# Designing a nanobody against RraB

The target is the ribonuclease E inhibitor RraB from an unclassified Nocardioides.

Target sequence: MPIERPRPPQRPFDTGHAGDDEQLTQMSEQRHLVTPRRWTHFLFFPDEAVAHAVGAERGVEWQIDVLATPDSSGWTLQLTRDAVQVSALAVKQARADFTVLAQSRGGEYDGWRAWL

Starting nanobody, numbered sequentially rather than by an antibody scheme: QVQLVESGGGLVQAGGSLRLSCTASGRTSGISTMAWFRQAPGKERDRVSAILLRTGVTWYHDSVKGRFTISRDNAKNTVYLQMNSLKPEDTAVYYCAARVRLRPNIPDFEVYWGQGTQVTVSS

Computed backbone of the complex, before any changes:
Amino acid sequence: MPIERPRPPQRPFDTGHAGDDEQLTQMSEQRHLVTPRRWTHFLFFPDEAVAHAVGAERGVEWQIDVLATPDSSGWTLQLTRDAVQVSALAVKQARADFTVLAQSRGGEYDGWRAWL
Amino acid sequence: QVQLVESGGGLVQAGGSLRLSCTASGRTSGISTMAWFRQAPGKERDRVSAILLRTGVTWYHDSVKGRFTISRDNAKNTVYLQMNSLKPEDTAVYYCAARVRLRPNIPDFEVYWGQGTQVTVSS
Repeated sequence: MPIERPRPPQRPFDTGHAGDDEQLTQMSEQRHLVTPRRWTHFLFFPDEAVAHAVGAERGVEWQIDVLATPDSSGWTLQLTRDAVQVSALAVKQARADFTVLAQSRGGEYDGWRAWL
Repeated sequence: QVQLVESGGGLVQAGGSLRLSCTASGRTSGISTMAWFRQAPGKERDRVSAILLRTGVTWYHDSVKGRFTISRDNAKNTVYLQMNSLKPEDTAVYYCAARVRLRPNIPDFEVYWGQGTQVTVSS
């Protein structure tokens, strides 16, 4: 069976975050960057009340879920939008914005996932 | 994997002080949060205090605020719990926990526990 010459990998992404670049590359290879996705961001807070307060403040723009971590080490605030075309620029901006948001409220930005 | 070793527990009179230590070894670069939990006989394990290692932000359970202080010595991969104004209700086994990030861009974590150290506060 002849092997079709694989095209070179898509141009590397350079968001300034190696993990995001890797996830974007995987999504590009799977053609996931050209179709709408459910895009979820994860913010960790040690304080439950803070997670809920941040969620309430963002509830106009985002679908909000606040969950205890399975190990009881803290609380995850999930911020979700449906039907998003995920791009390198959007990922870079989101990481910057959510890192600032989380840190200003005593938490951390834990990253994102995209799915159908 | 991460190993955690606690020390500093013991018997103390009410009103006294103790300092607990927890030293992490192994793949410590992935630790995002360290925390102290405690468990008294017949009770559930409760989170007492936590520190986010990147930012230094701390958290305390209401029952210990103003009496307990969590801190870290970055050079020694060690966290401390300074426990002041101890009360008999603080009697418990105290456990150190480390929340370790497994991947840098998604919320994939594992938690490691120390063996526990007994704190007993007599009236």

Every structure and binding outcome described here is a computed prediction, with no experimental measurement behind it.

## CDR3 at the target's D110

With R101→M in CDR3, the binder is predicted to bind the target less avidly. The arginine lies against the target's D110, forming a salt bridge with its side chain and a hydrogen bond to its backbone. Methionine preserves the touch but neither polar bond, and the backbone hydrogen bond between binder N105 and target W112 also disappears. A new salt bridge from binder D108 to target R113 apparently does not compensate.

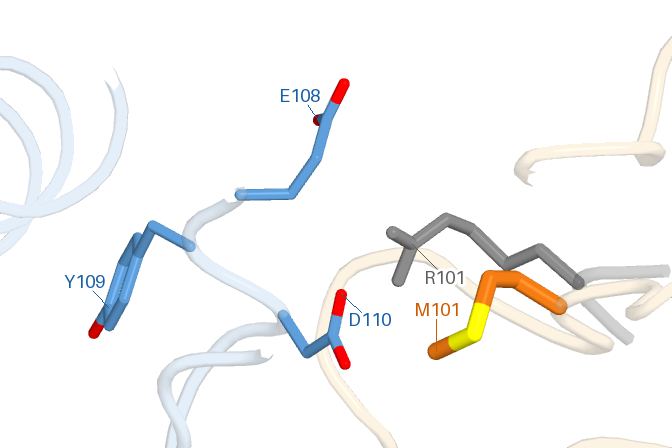
R101→M beside the target's E108, Y109 and D110, with the old side chain in gray, the new one in orange and target residues in blue. Here and below, any dashes link polar atoms that lie close in one sampled model; the discussion ignores those that don't recur across predictions.

The binder bearing R101→L is predicted to engage the target far less tightly than the working design, which is still the starting sequence. No reliable bound arrangement emerges, so its contacts cannot be read. Leucine is uncharged like methionine, but also shorter and branched, which probably makes it an even poorer partner for the target's D110.

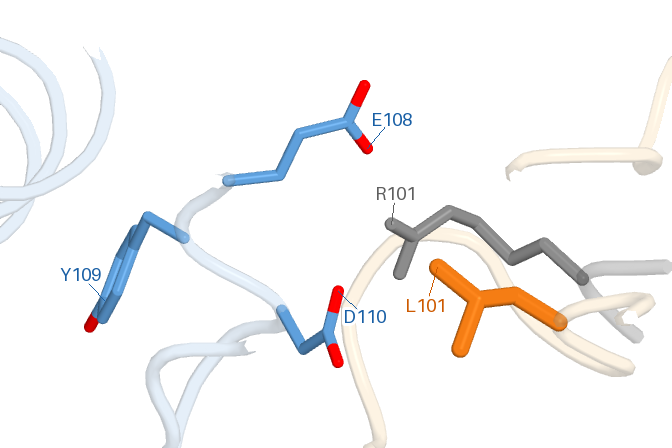
R101→L with the target's E108, Y109 and D110.

## CDR2 and CDR1 near the target's G106 and E108

For the V57→T mutant in CDR2, predicted binding is stronger than that of the working design. Both valine and threonine rest against the target's G106, so the contacts do not explain the gain. Threonine trades a methyl group for a hydroxyl, which may suit a position beside the exposed backbone of a glycine. T57 joins the working design.

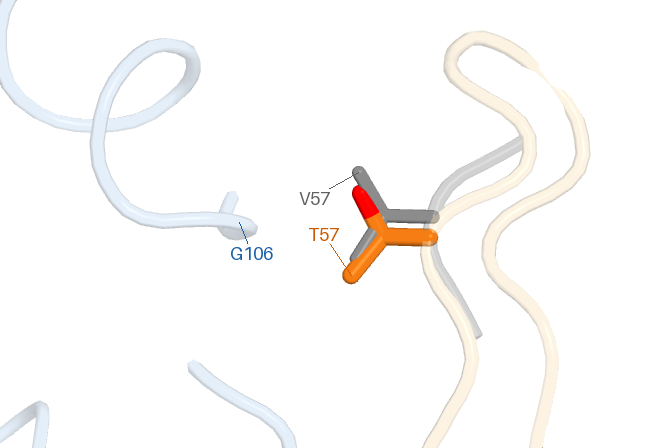
V57→T next to the target's G106.

With S32→N in CDR1, the binder is expected to bind less avidly. Serine only grazes the target's E108, whereas the longer asparagine forms a hydrogen bond with it. Meanwhile, binder T55 loses contact with target Q103. An added hydrogen bond need not be a net gain, since both partners must give up bonds to water to make it.

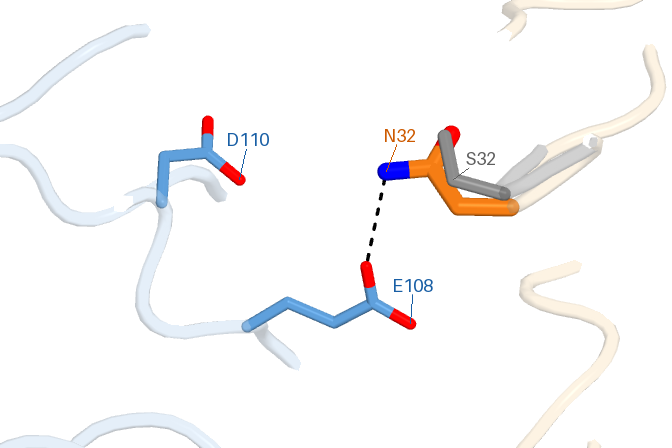
S32→N with the target's E108 and D110.

The mutant bearing T33→F, also in CDR1, engages the target far less tightly in the prediction. Threonine just brushes the target's F44, while phenylalanine presses against both F44 and P46. The surrounding bonds rearrange: binder S32 and R99 gain bonds to target E108, and binder R47 to the backbone of target S72. However, binder R99 loses its hydrogen bond to target S73, and binder R101 its bond to the D110 backbone. The ring seems to fit only by disturbing its neighbours.

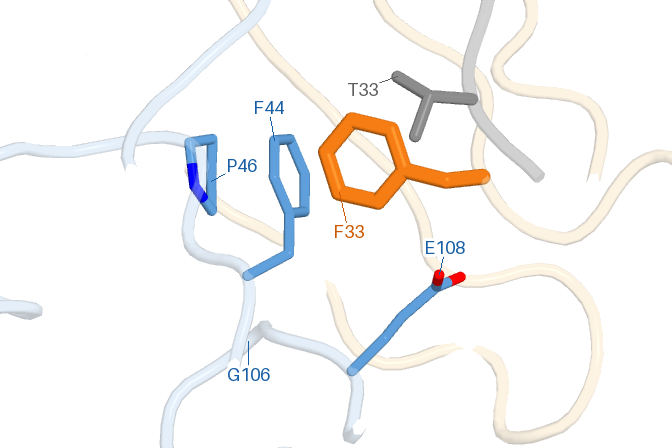
T33→F among the target's F44, P46, G106 and E108.

For T57→S, computed binding is on par with that of the working design. Serine maintains the contact with the target's G106, although binder I106 slips away from target R113. Since serine and threonine perform alike and valine less well, the hydroxyl appears to matter more than the methyl group. The working design keeps T57.

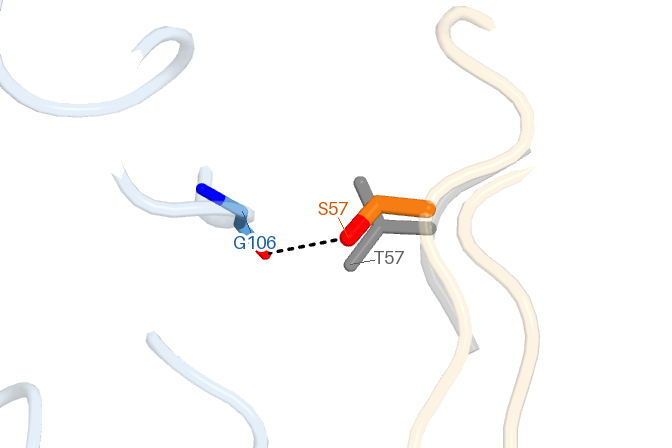
T57→S next to the target's G106.

## CDR3 between the target's G19 and D110

With N105→Y in CDR3, the binder is predicted to bind less avidly. Asparagine sits against the target's G19 and hydrogen-bonds to its backbone, while its own backbone pairs with that of target W112. Tyrosine touches G19 and E22 and makes a backbone hydrogen bond to Q23, but gives up both original bonds. Binder R99, R101 and I106 also lose contacts as P107 gains some, suggesting that the bulky ring shifts the loop.

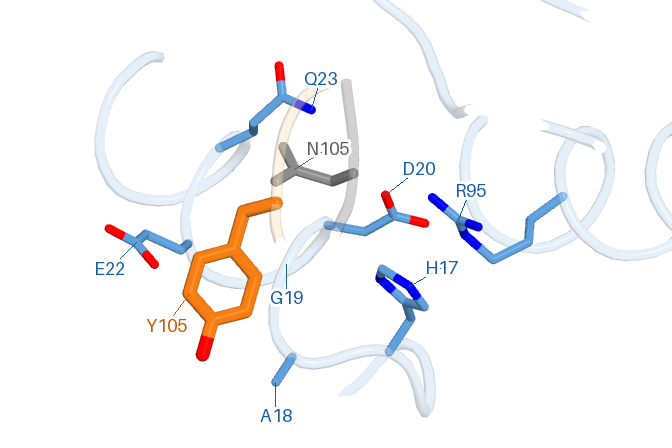
N105→Y near the target's G19, D20, E22 and Q23.

The binder bearing R101→A is modelled as engaging the target far less tightly. Alanine makes no lasting contact, so all of the arginine's interactions with the target's D110 vanish. The hydrogen bonds from binder R99 to target S73 and from binder N105 to target W112 go too. Together with the methionine and leucine mutants, this suggests that position 101 needs both reach and positive charge.

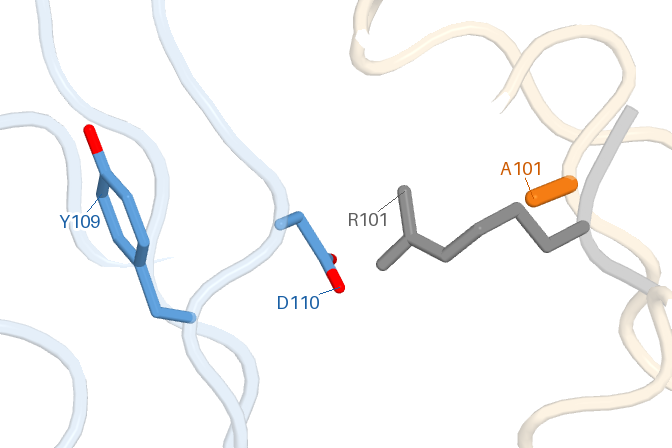
R101→A with the target's Y109 and D110.

## CDR2 over the target's P46

For L52→T in CDR2, predicted binding is much weaker than that of the working design. Leucine spans the target's P46, G107 and E108, but threonine reaches only P46. The shorter, more polar side chain probably leaves part of this patch uncovered.

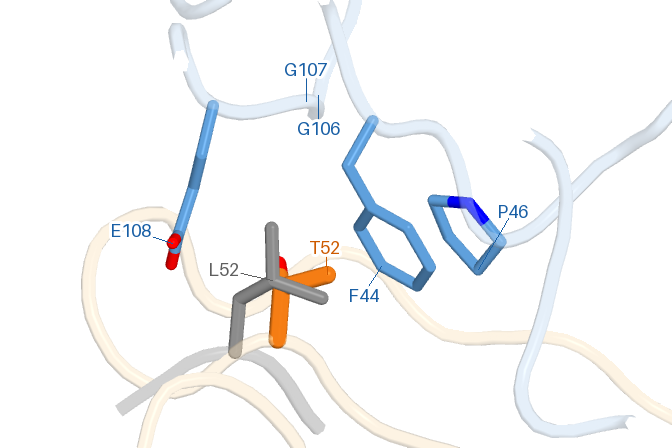
L52→T with the target's F44, P46, G107 and E108.

With L52→G, the binder is expected to bind far less avidly. The prediction does not settle on a dependable complex. Glycine removes the whole side chain that covered the target's P46, G107 and E108, and adds backbone flexibility. As with threonine, the loss of nonpolar bulk is a likely cause.

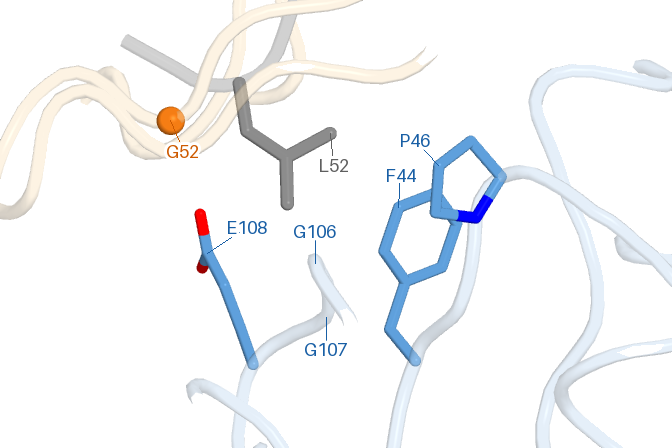
L52→G with the target's F44, P46, G107 and E108.

## CDR3 along the target's F42 and F44

The mutant bearing P107→N in CDR3 is predicted to engage the target much less tightly. Both residues lie against the target's F42, so the contacts alone do not account for the drop. Proline restrains the backbone and offers a nonpolar ring to the phenylalanine, and the flexible, polar asparagine may fall short in either role.

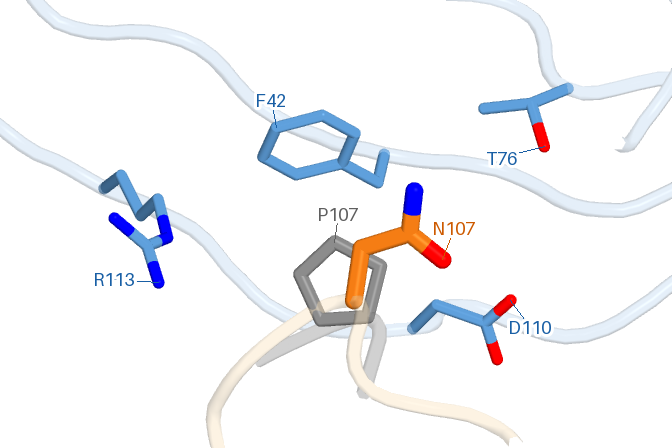
P107→N with the target's F42, T76, D110 and R113.

For R99→W, also in CDR3, computed binding is far weaker, and no trustworthy binding geometry is found. Arginine leans on the target's F44, hydrogen-bonds to S73 and forms a salt bridge with D110. Tryptophan could in principle stack against F44, but it cannot supply the charge, and its rigid rings may not fit the space.

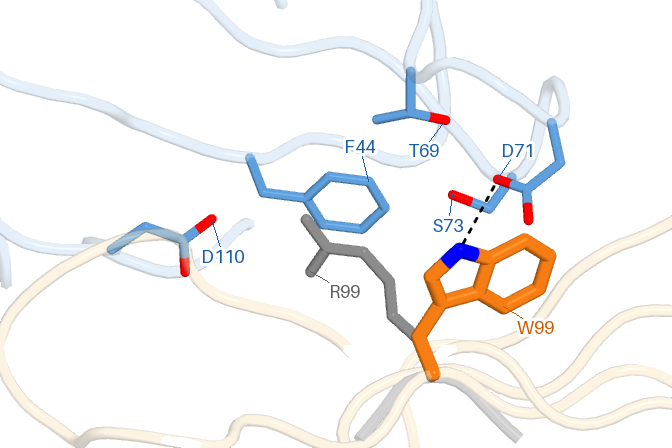
R99→W among the target's F44, S73 and D110.

## Either side of the target's F44: P46 and the T69–D71 loop

With L52→M, the binder is expected to bind just as before. Methionine retains leucine's contacts with the target's P46, G107 and E108 and extends to F44, while binder R54 comes against target Q103. A nonpolar side chain of similar size seems to serve equally well, and the working design keeps leucine.

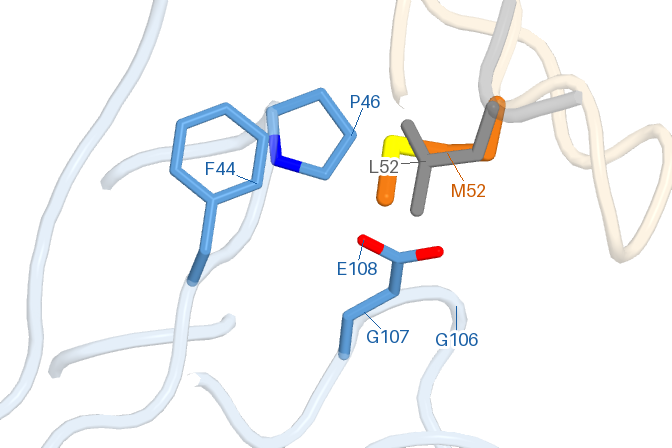
L52→M with the target's F44, P46, G107 and E108.

The binder bearing V111→Y in CDR3 is predicted to engage the target far more tightly than the working design. Valine touches only the target's D71, whereas tyrosine lies along T69, P70 and D71. Its broad ring plausibly covers loop surface that valine cannot reach. Binder T33 and L52 also close in on target F44, and framework residue F37 on target S73. The contact from binder T55 to target Q103 and the hydrogen bond from binder R99 to target S73 are lost, so neither appears essential. Y111 is carried forward with T57.

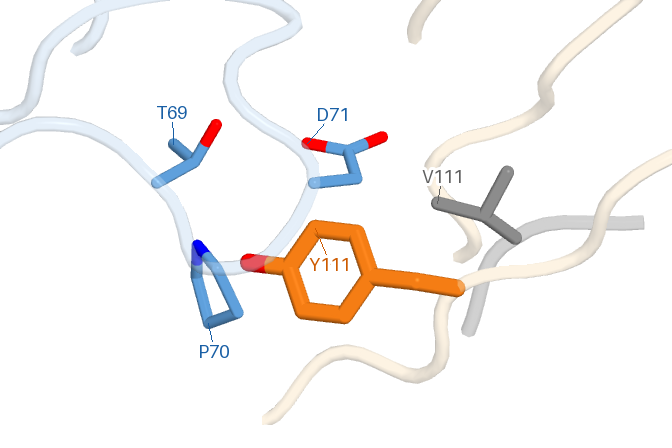
V111→Y beside the target's T69, P70 and D71.

For I106→A in CDR3, predicted binding matches that of the working design. Isoleucine rests on the target's Q23, while alanine merely skims D110. Binder N105 loses its hydrogen bond to the backbone of target G19, and binder T55 regains target Q103. The isoleucine side chain seems to contribute little overall, though it stays in the working design.

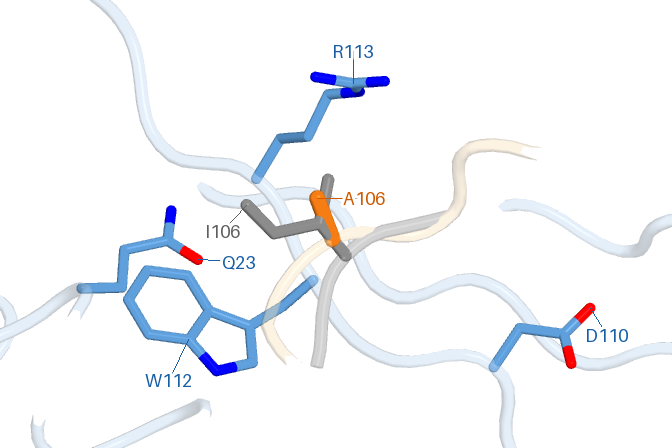
I106→A with the target's Q23, D110, W112 and R113.

With L52→F, the binder is expected to bind less avidly. Phenylalanine touches the same target residues that leucine now does: F44, P46, G107 and E108. Nearby, binder T33 parts from target F44, binder W59 parts from target D47, and binder R47 loses its hydrogen bond to the backbone of target S73. Small gains at binder N105 and P107 do not make up for this. The ring probably crowds a site that leucine or methionine fills comfortably.

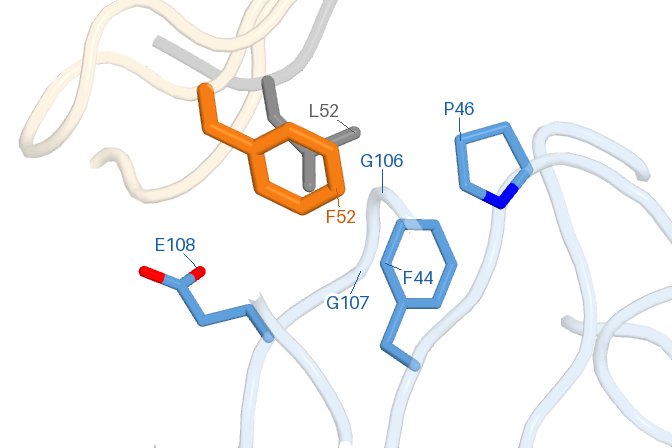
L52→F with the target's F44, P46, G107 and E108.

## CDR3 at the target's D20 and D110

The mutant bearing N105→S engages the target more tightly in the prediction. In the working design, asparagine hydrogen-bonds to the target's Q23 and to the backbones of G19 and W112. Serine gives up the G19 bond but nestles against G19 and D20, hydrogen-bonds to D20, Q23 and W112, and preserves the backbone pairing with W112. Binder P104 and P107 gain contacts with target G19 and D110, respectively, although binder R103 approaches the like-charged target R113. In contrast to tyrosine, a small polar residue seems to let the loop sit closer. S105 enters the working design.

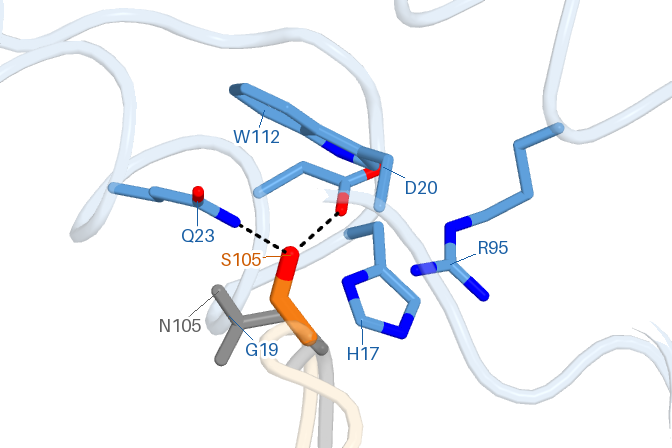
N105→S among the target's G19, D20, Q23 and W112.

For R99→T, computed binding is much weaker than that of the working design. Threonine hydrogen-bonds to the target's S73 but surrenders arginine's contact with F44 and its salt bridge with D110. Binder T33, P107 and Y111 also lose their contacts with target F44, D110 and T69, respectively. As the tryptophan mutant suggested, this position appears to need a long, flexible, positively charged side chain, so R99 stays.

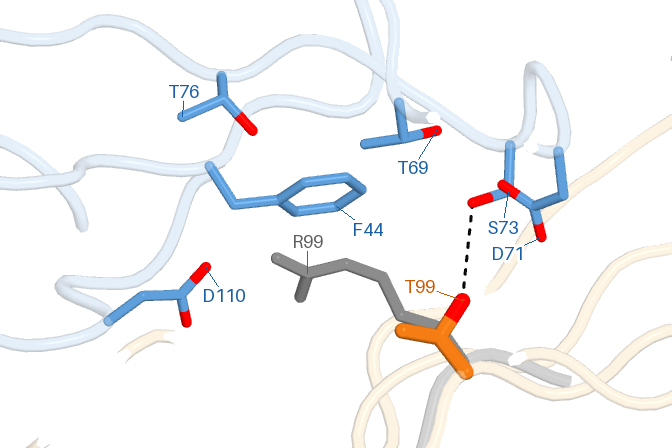
R99→T among the target's F44, T69, S73 and D110.

## What the target asks of a binder

The best design carries V57→T/N105→S/V111→Y. It is predicted to bind far more strongly than the starting nanobody, and its interface is modelled with confidence.

Final sequence: QVQLVESGGGLVQAGGSLRLSCTASGRTSGISTMAWFRQAPGKERDRVSAILLRTGTTWYHDSVKGRFTISRDNAKNTVYLQMNSLKPEDTAVYYCAARVRLRPSIPDFEYYWGQGTQVTVSS

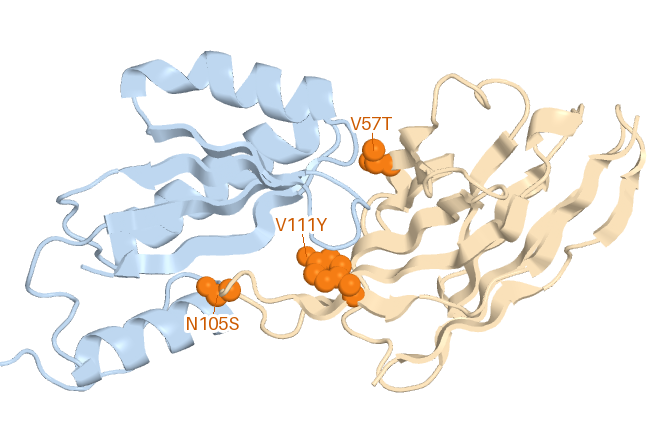
The whole final complex, with the target in pale blue, the binder in pale orange and the side chains that differ from the start as orange spheres.

The predictions favor arginines at binder positions 99 and 101, both paired with the target's D110, with R99 also lying against target F44. They favor proline at binder 107 over target F42, and a medium-sized nonpolar residue, leucine or methionine, at binder 52 over target F44, P46, G107 and E108. Binder F37, R47 and W59 flank this core at the target's S72, S73, P46 and D47, although no mutant tests them.

Around the core, the predictions favor tyrosine at binder 111 along the target's T69–D71 loop, which gives the largest gain. Small hydroxyl-bearing residues suit two other sites: serine at binder 105 among target D20, Q23 and W112, and threonine or serine at binder 57 beside target G106. Binder 106 tolerates alanine.

The predictions disfavor replacing either of the two arginines with an uncharged residue, shrinking binder 52, placing asparagine at binder 32 or 107, and putting aromatic rings at binder 33, 52 or 105. Extra bulk appears to help where there is open target surface to cover, and to hurt where it displaces contacts the binder already makes.